Binder design against diadenosine tetraphosphate hydrolase

The target is diadenosine tetraphosphate hydrolase from Bacillaceae: MDCLICAKHFQNNNILYQDDYWVLTHGPVQSQLLGYLYLEPKRHVENWTEFTDEELRELGPLIKKVETAIQSLIPIERLYSVTISEAVRHIHLHLIPRFEGLNVKGLALIEQATQQKSQSKELSEKDYELFIKKLKEQL

The starting minibinder is: QNFFFSSEEDRESLLAKLDALEKAFPGDPEIQKYIKRMRKAVEKGDEDYEEVLRLALSLLASTSKGSSASEQSALDGLIYAI

Folding the sequences together gives this model.
């Protein structure tokens, strides 16, 4: 079966950051959450046991770099990291920032991000474009 | 197949993603017909996630030469929710 994430990577659209092993892209405007990111391997990997040591050594420093970059633009209190998927088996991490002052947190915030269940639609595509540009400059 | 939801909530979530796709790809009548057929199946509880994956692959292929922010957001919203 063709992999949607591999196909996306081949098109090279909207990549925020990439290195030898990892690709970072921004989540959709429908989530209404600036700094919600997808972090995934370039290689089609479905299970944690399939990663090489080199890939894994790069992961921790990259997550630290990502949190640092988001924090430089918007103060955050937590960066959630969630790895759960069923139909799209190419492993990917949802990196979900919980900002200072945000009333939504925990499972409700994860649901808002991953399932686009926001009570508000205040952020426009232009707001996303501007934030993504600034975030790229910090990565 | 949403990872936090019951079958009913899975259906509601998938319907919302189909709405986003419909709005993002308004000019393609074959895509619109496919989305309408899929919506009816989901509303009856007959959803087939393999067909959802095939729709997503088809839409992604249609954006190979460039896509709008709306198209990319709607596709990502579907891809990373299933």
């Amino acid at each position: 079966m063709d992999c949607l994430i591999c196909a996306k990577h081949f098109q090279n659209n909207n990549i925020l950051y990439q290195d030898d092993y990892w690709v970072l892209t921004h989540g959709p405007v429908q989530s209404q959450l600036l700094g919600y990111l997808y972090l995934e391997p370039k290689r089609h990997v479905e299970n944690w046991t399939e990663f090489t040591d080199e890939e894994l050594r790069e992961l921790g420093p990259l997550i630290k770099k990502v949190e640092t970059a988001i924090q430089s633009l918007i103060p955050i209190e937590r960066l959630y990291s969630v790895t759960i998927s069923e139909a799209v088996r190419h492993i990917h991490l949802h990196l979900i920032p919980r900002f200072e002052g945000l009333n939504v947190k925990g499972l409700a915030l994860i649901e808002q991000a991953t399932q686009q269940k926001s009570q508000s639609k205040e952020l426009s595509e232009k707001d996303y474009e501007l934030f993504i540009k600034k975030l790229k400059e910090q990565l | 197949q949403n990872f936090f939801f019951s079958s009913e909530e899975d259906r509601e979530s998938l319907l919302a993603k189909l709405d986003a796709l419909e709005k993002a790809f308004p000019g393609d009548p074959e895509i619109q017909k496919y989305i309408k057929r899929m919506r009816k199946a989901v509303e009856k509880g007959d959803e087939d996630y393999e067909e959802v994956l095939r729709l997503a692959l088809s839409l992604l292929a249609s954006t190979s030469k460039g896509s709008s922010a709306s198209e990319q957001s709607a596709l990502d919203g579907l891809i990373y929710a299933i």

Nothing here was measured; every structure and effect on binding is a computed prediction.

1. How does the binder swap Ser13Asp affect the thermodynamic favourability of binding? It is predicted to go down. Ser13, in the first helix, hydrogen-bonds to target Gln115, whereas aspartate forms a salt bridge with target Lys117, and binder Tyr49 gains contact with target Ala87. These contacts do not readily explain the decline, though a new charge pair need not repay the cost of shedding water. The starting design remains the running best.

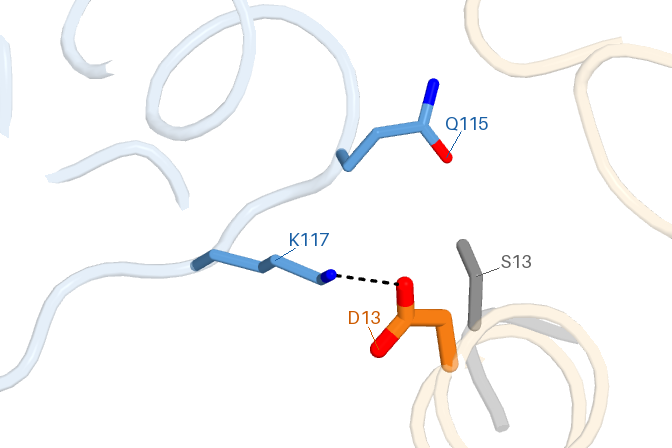
Ser13Asp near target Gln115 and Lys117, with the old side chain in gray, the new one in orange and target residues in blue. Only one of the repeated predictions is pictured each time, with dashes for its possible hydrogen bonds; the text goes by what most predictions agree on, which may be fewer bonds.

2. What effect does Thr63Val have on binding? The predicted effect is about neutral, and the swap is not kept. Valine lacks the hydroxyl of this loop threonine, and the hydrogen bond to target Gln11 disappears. Binder Ser64 and Phe4 gain packing against target Gln11 and Glu111 respectively, while binder Leu53 and Tyr80 each lose a contact. The changes may simply cancel.

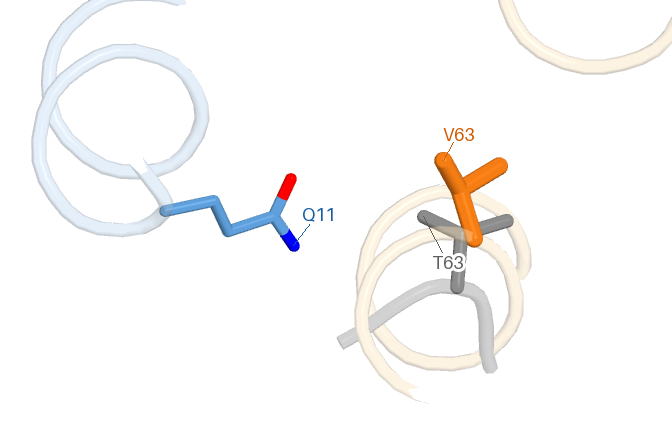
Thr63Val beside target Gln11.

3. Is Phe3Met + Ala20Lys + Ala74Asn an improvement over the running best? No, it is predicted to be a large step backward, with no reliable placement on the target. Phe3, in the N-terminal loop, had rested on target Ile84, while both helical alanines grazed target Gln30. Losing the ring or crowding Gln30 with larger polar side chains could be responsible, but the swaps cannot be separated.

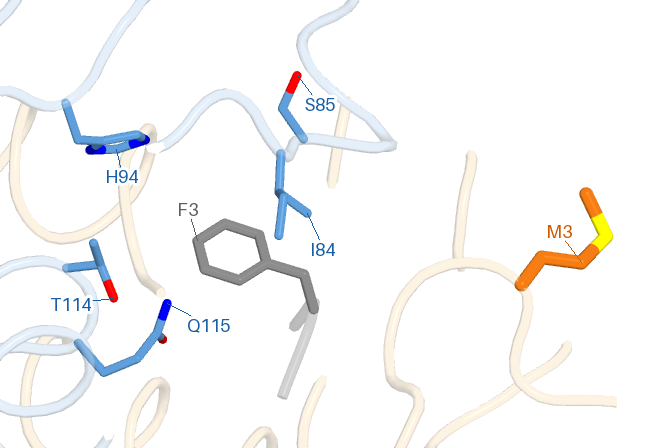
Phe3Met laid onto the earlier design's pose, near target Ile84, Ser85 and His94.

4. Should Ser73Glu go into an affinity-maturation round? No; it is predicted to undermine binding severely. Ser73, in the fourth helix, sits against target Pro28 and hydrogen-bonds to the backbone of target Val29. With glutamate, no dependable bound arrangement emerges. The likely reason is that a small hydroxyl suits this close approach to the target's main chain, while a longer, charged side chain does not fit.

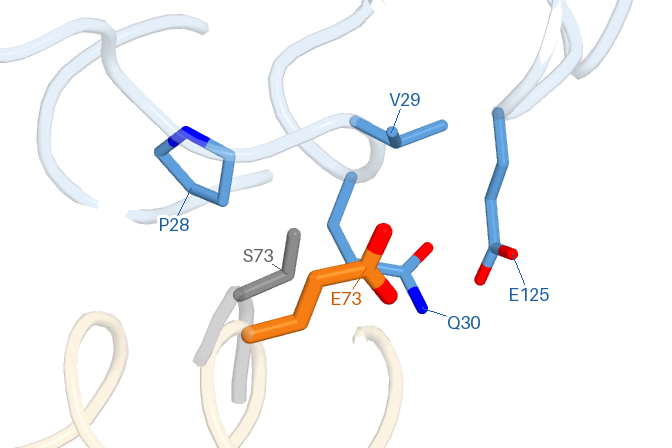
Ser73Glu with target Pro28, Val29, Gln30 and Glu125.

5. What does Phe5Gln + Asp76Thr do to complex formation? Complex formation is predicted to be disfavoured, and the binder's position becomes uncertain. Loop residue Phe5 had lain against target Glu111. Asp76, in the fourth helix, had formed a salt bridge with target Lys8 and packed against target Tyr38. Threonine cannot supply that charge and glutamine has no aromatic face, so either swap could contribute.

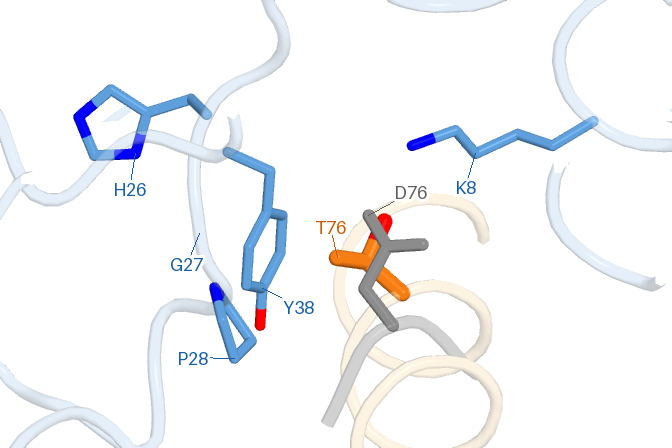
Asp76Thr with target Lys8, His26, Pro28 and Tyr38.

6. Does Ser64Asn + Ile79Glu + Tyr80Met make binding more or less favourable? Less, according to the prediction, and the binder docks differently. In the fourth helix, Ile79 had covered target Leu4 and Val88. Tyr80 had nestled among target Ile5, Lys8, Tyr38, Glu40 and His92, hydrogen-bonding to Lys8 and Glu40. Now Glu79 only brushes target Gln30, and neither Met80 nor loop residue Asn64 holds a lasting contact. Placing a charge on a hydrophobic patch while removing tyrosine's ring and hydroxyl plausibly dislodges the helix.

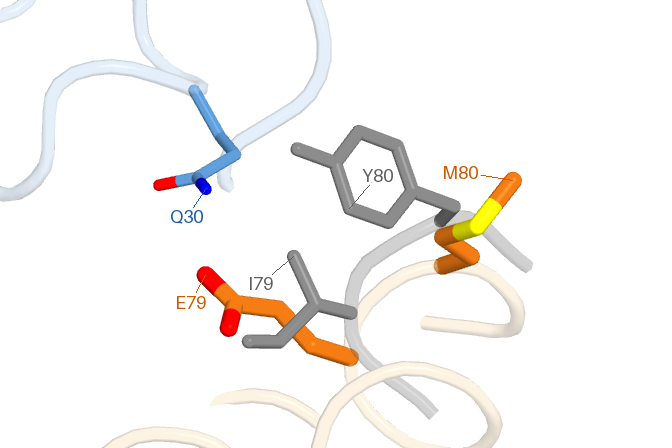
Tyr80Met and Ile79Glu near target Gln30, with the old binder laid onto the variant's pose.

7. How would one characterise the effect of Ala61Arg? Favourable: binding is predicted to improve, and this variant becomes the running best. Ala61, in the third helix, scarcely reaches target Gln11. Arginine's long, positive side chain forms a salt bridge with target Asp2, which probably accounts for the benefit. Binder Phe5, Lys17 and Tyr49 also gain packing, against target Lys117, Gln115 and Ala87 respectively, although binder Ile82 loses a backbone hydrogen bond to target Glu86.

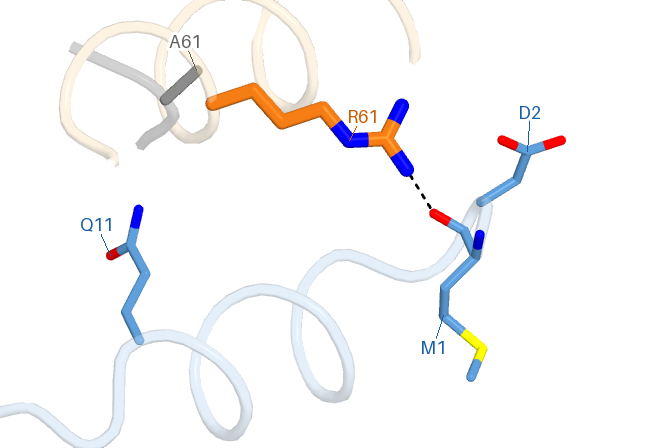
Ala61Arg with target Met1, Asp2 and Gln11.

8. Does Ser64Tyr + Tyr80Ile + Ile82Lys improve on the running best? No, it is predicted to be far worse, with no trustworthy docking. Ser64 had hardly any contact to lose. Isoleucine, however, cannot make Tyr80's hydrogen bonds to target Lys8 and Glu40, and lysine puts a charge where the C-terminal Ile82 lay against target Ala87 and Val88. Losing Tyr80 is a suspect again, though it is not tested alone.

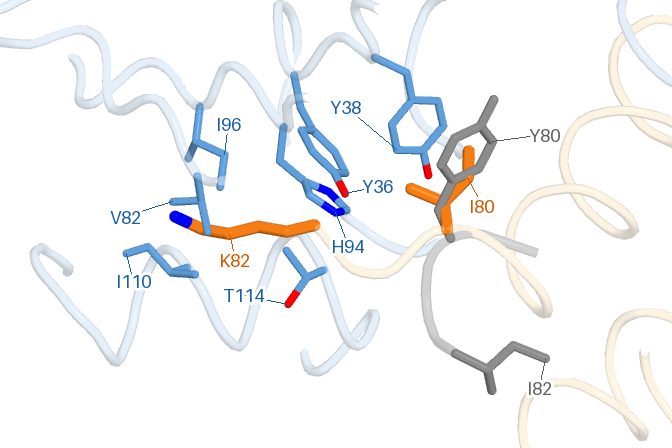
Tyr80Ile and Ile82Lys laid onto the earlier design's pose, near target Tyr36, Tyr38, Val82 and His94.

9. Does Asn2Pro + Ser73Glu + Ile82Leu belong in an affinity-maturation round? No; predicted binding suffers greatly. The binder moves to another position, where none of the new residues keeps a stable contact. Gone are the hydrogen bonds from binder Asn2 to target Gln115, from Ser73 to target Val29 and Gln30, and from Ile82 to target Ala87. Ser73Glu was very damaging alone and could explain this, so little can be concluded about its companions.

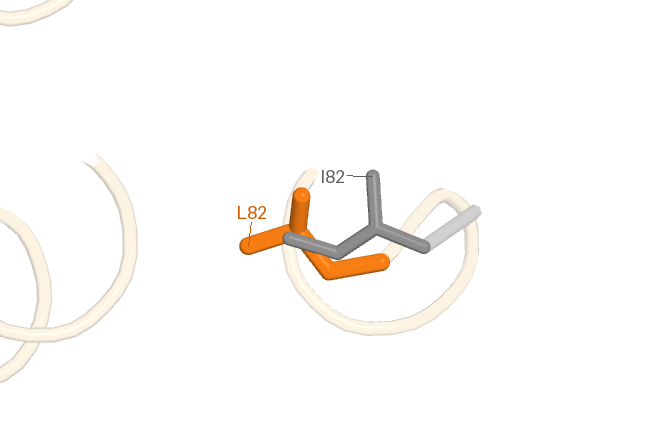
Ile82Leu, with the old binder laid onto the variant's pose.

10. How does complex formation respond to Ser67Leu + Ile82Leu? It is predicted to be favoured, and both swaps join Arg61 in the running best. Ser67, in the loop before the fourth helix, only skimmed target Asn13 and Asn14; Leu67 hydrogen-bonds to Asn14 through its backbone. Leu82 gives up isoleucine's packing but pairs its backbone with target Glu86 as well as Ala87, and binder Leu53 gains contact with target Val88. The new hydrogen bonds use the main chain, so the leucines may help by positioning it, though neither can be credited individually.

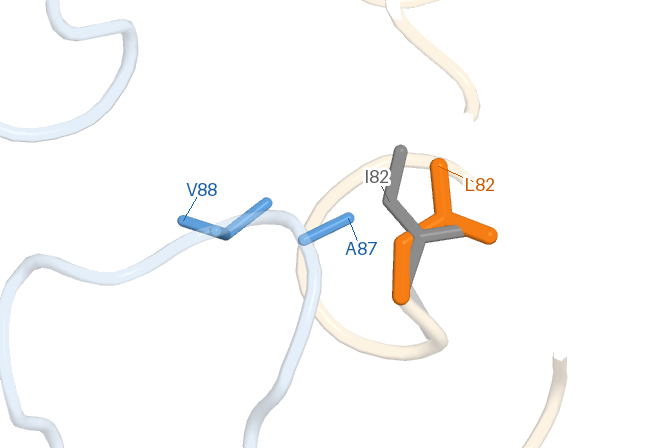
Ile82Leu beside target Ala87 and Val88.

11. What happens to the favourability of binding with Phe3His + Asp76Met + Ala81Leu? It is predicted to fall sharply, and no convincing complex forms. Histidine is more polar than the binder phenylalanine that touched target Ile84, and leucine adds bulk where Ala81 just reached target Thr114 and Gln115. Methionine cannot keep Asp76's salt bridge to target Lys8. As in variant 5, replacing Asp76 accompanies an uncertain placement, which suggests, without proving, that its charge matters.

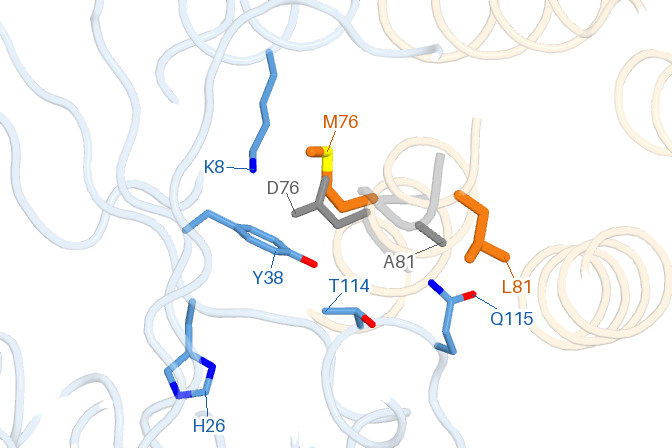
Asp76Met and Ala81Leu laid onto the earlier design's pose, near target Lys8, Tyr38, Thr114 and Gln115.

12. What is the effect of Lys17Ala + Leu53Val + Gly66Glu? Unfavourable: predicted binding suffers. Alanine in the first helix loses Lys17's hydrogen bond and packing with target Gln115. The shorter Val53, in the third helix, keeps target Leu4 and Ala87 but misses Val88, while loop residue Glu66 makes only glancing contact. Binder Asn2, Phe3 and Phe4 lose contacts too. Binder Asp10 and Glu12 find polar partners in target Gln115 and Lys117, but binder Glu9 approaches the like-charged target Glu111. Lost packing and repulsion may outweigh those gains.

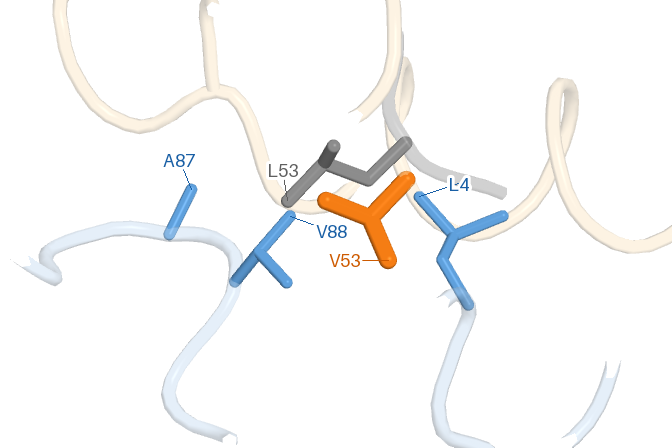
Leu53Val with target Leu4, Ala87 and Val88.

13. Is Gln72His an advance on the running best? No, it is predicted to be a step backward. Gln72, in the fourth helix, lies against target Lys8, whereas histidine packs against and hydrogen-bonds to target Asn14. Meanwhile, binder Leu67 loses its backbone bond to Asn14, and binder Ser70 its bond to target Glu125. The rigid ring may win its contact at the expense of its neighbours.

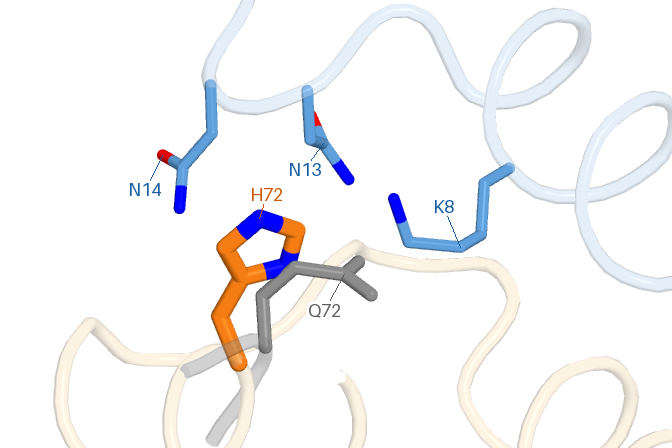
Gln72His with target Lys8, Asn13 and Asn14.

14. Should Ser70Lys go forward for affinity maturation? It is optional; predicted binding is about the same, and the running best stands. Ser70, early in the fourth helix, hydrogen-bonds to target Glu125. Lysine packs against that glutamate but forms no salt bridge despite the opposite charges, so one modest contact seems to replace another.

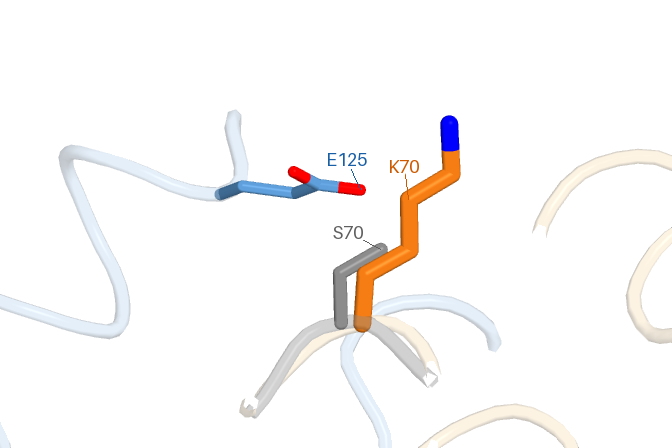
Ser70Lys beside target Glu125.

15. What is the outcome of Ala69His + Ser70Asn + Gly77Thr for complex formation? It is predicted to be strongly disfavoured. The binder sits differently, and none of these fourth-helix positions stays in touch with the target. Previously, Ala69 brushed target Asn14, Ser70 bonded to target Glu125, and the Gly77 backbone bonded to target Gln116. Branched threonine may be too bulky where glycine allowed a close approach, but the other swaps could share the blame.

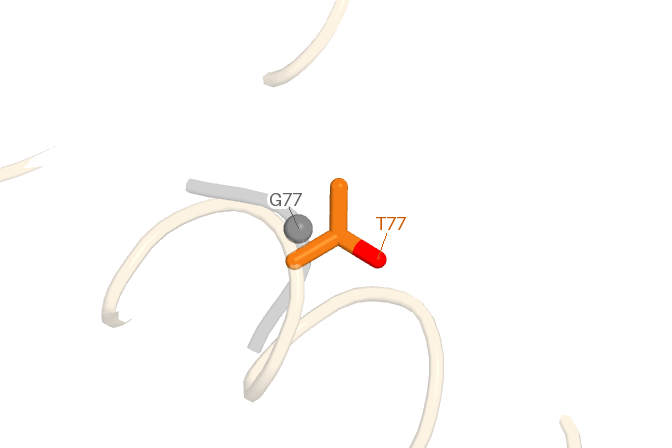
Gly77Thr, with the old binder laid onto the variant's pose.

16. How does Phe3Glu + Ser13His + Leu82His affect the favourability of binding? It is predicted to be about unchanged, so the running best stays. Glu3 loses the contact with target Ile84, and binder Asn2, Phe4 and Phe5 also lose contacts. In exchange, His13 hydrogen-bonds to the backbone of target Gln115 and packs against target Lys117. His82 keeps the backbone bond to target Glu86 but not to Ala87, while binder Leu67 and Ile79 gain contacts with target Asn13 and Ile5 respectively. Gains apparently balance losses, and Phe3 seems dispensable in this setting.

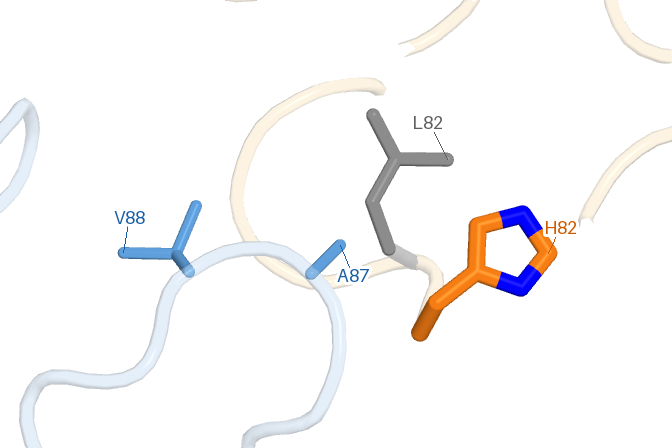
Leu82His beside target Ala87 and Val88.

17. How is the effect of Ala69Ile + Ser70Lys + Gly77Ser best described? Favourable: predicted binding improves, and all three swaps enter the running best. Ile69 reaches target Glu129, and Lys70 lies against target Glu125. Ser77 trades glycine's backbone bond to target Gln116 for packing there and a hydrogen bond to target Gln30. Binder Lys17 gains a bond to target Gln116 while losing contacts with Gln115, and binder Thr63 bonds to target Gln11. Since Ser70Lys alone was neutral, the benefit probably comes from isoleucine's larger surface, serine's small hydroxyl, or the combination.

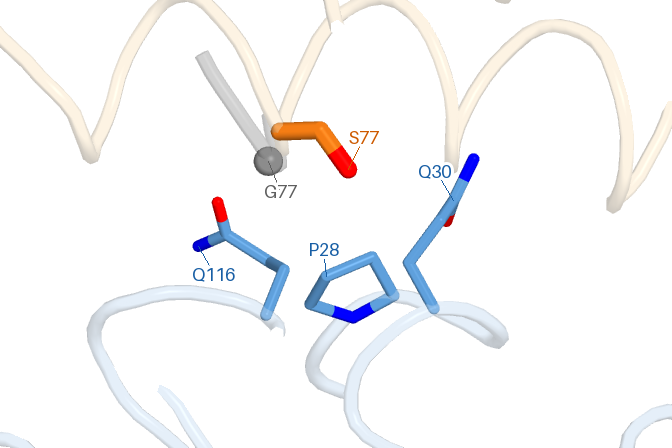
Gly77Ser with target Pro28, Gln30 and Gln116.

18. Is Ala56Pro + Lys65Arg + Ile79Val better than the running best? No, it is predicted to be a setback. Pro56 largely loses alanine's contact with target Leu4, Val79 keeps its own contact with Leu4, and loop residue Arg65 finds no regular partner. Binder Lys17 loses its bonds to target Gln115 and Gln116, although a few contacts appear elsewhere. Proline lacks the backbone NH needed for helical hydrogen bonding and may distort the third helix, but its effect is not isolated.

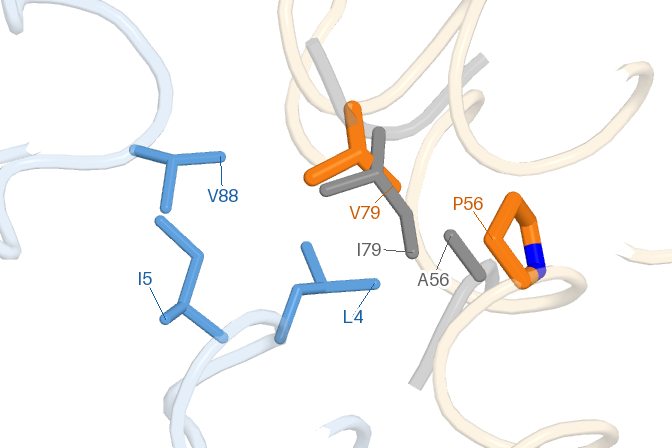
Ile79Val and Ala56Pro with target Leu4, Ile5 and Val88.

19. Should Phe5Leu + Tyr49Trp + Leu82Gly be taken into affinity maturation? No; the combination is predicted to weaken binding. Leu5 loses phenylalanine's packing against target Gln115 and Lys117, while the larger loop residue Trp49 gains contact with target Ala87. Gly82 still pairs with the target backbone, at Glu86 and Ala87 instead of Ala87 and Val88. The lost ring or a more flexible C-terminus may cost more than tryptophan adds.

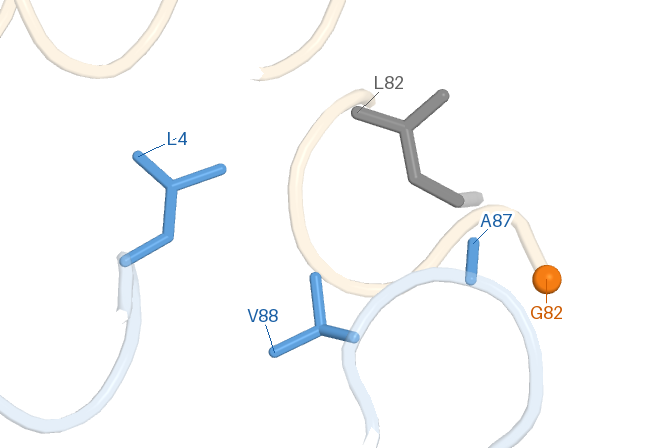
Leu82Gly with target Leu4, Ala87 and Val88.

The best design overall is variant 17, which carries Ala61Arg + Ser67Leu + Ala69Ile + Ser70Lys + Gly77Ser + Ile82Leu. It is predicted to bind far better than the starting design, with a confidently modelled interface.

Its sequence is: QNFFFSSEEDRESLLAKLDALEKAFPGDPEIQKYIKRMRKAVEKGDEDYEEVLRLALSLLRSTSKGLSIKEQSALDSLIYAL

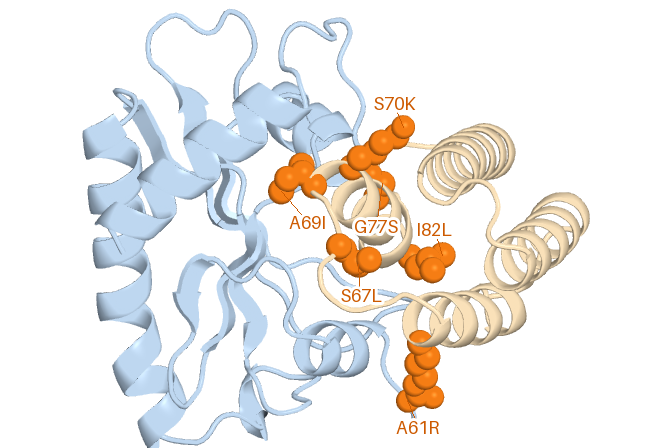
The whole final complex, with the target in pale blue, the binder in pale orange and side chains that differ from the start as orange spheres.

What does this target want from a binder? The predictions favour a fourth helix anchored by a small hydroxyl at binder position 73 against target Pro28 and Val29, an acid at 76 for target Lys8, and tyrosine at 80 bonding to target Lys8 and Glu40. The evidence is most direct for Ser73, since the other two change only alongside other swaps.

The modelled interface also uses nonpolar binder side chains at 53, 56, 57, 60 and 79 to cover target Leu4, Ala7 and Ala87, and it benefits from arginine at 61 reaching target Asp2. Binder Leu67 and Leu82 supply backbone hydrogen bonds, and Ile69 and Ser77 extend the fourth helix's contacts, each favoured as part of a combination. Binder Phe5 and Lys17 hold the target's Gln115 to Lys117 loop. Binder positions 63 and 70 tolerate valine and lysine respectively.

The predictions argue most clearly against glutamate at binder position 73, and also against aspartate at 13 and histidine at 72. More tentatively, they disfavour replacing Asp76 or Tyr80, or introducing a charge at 79, threonine at 77 or proline at 56. A new salt bridge or hydrogen bond is not enough in itself and should be weighed against the contacts it displaces.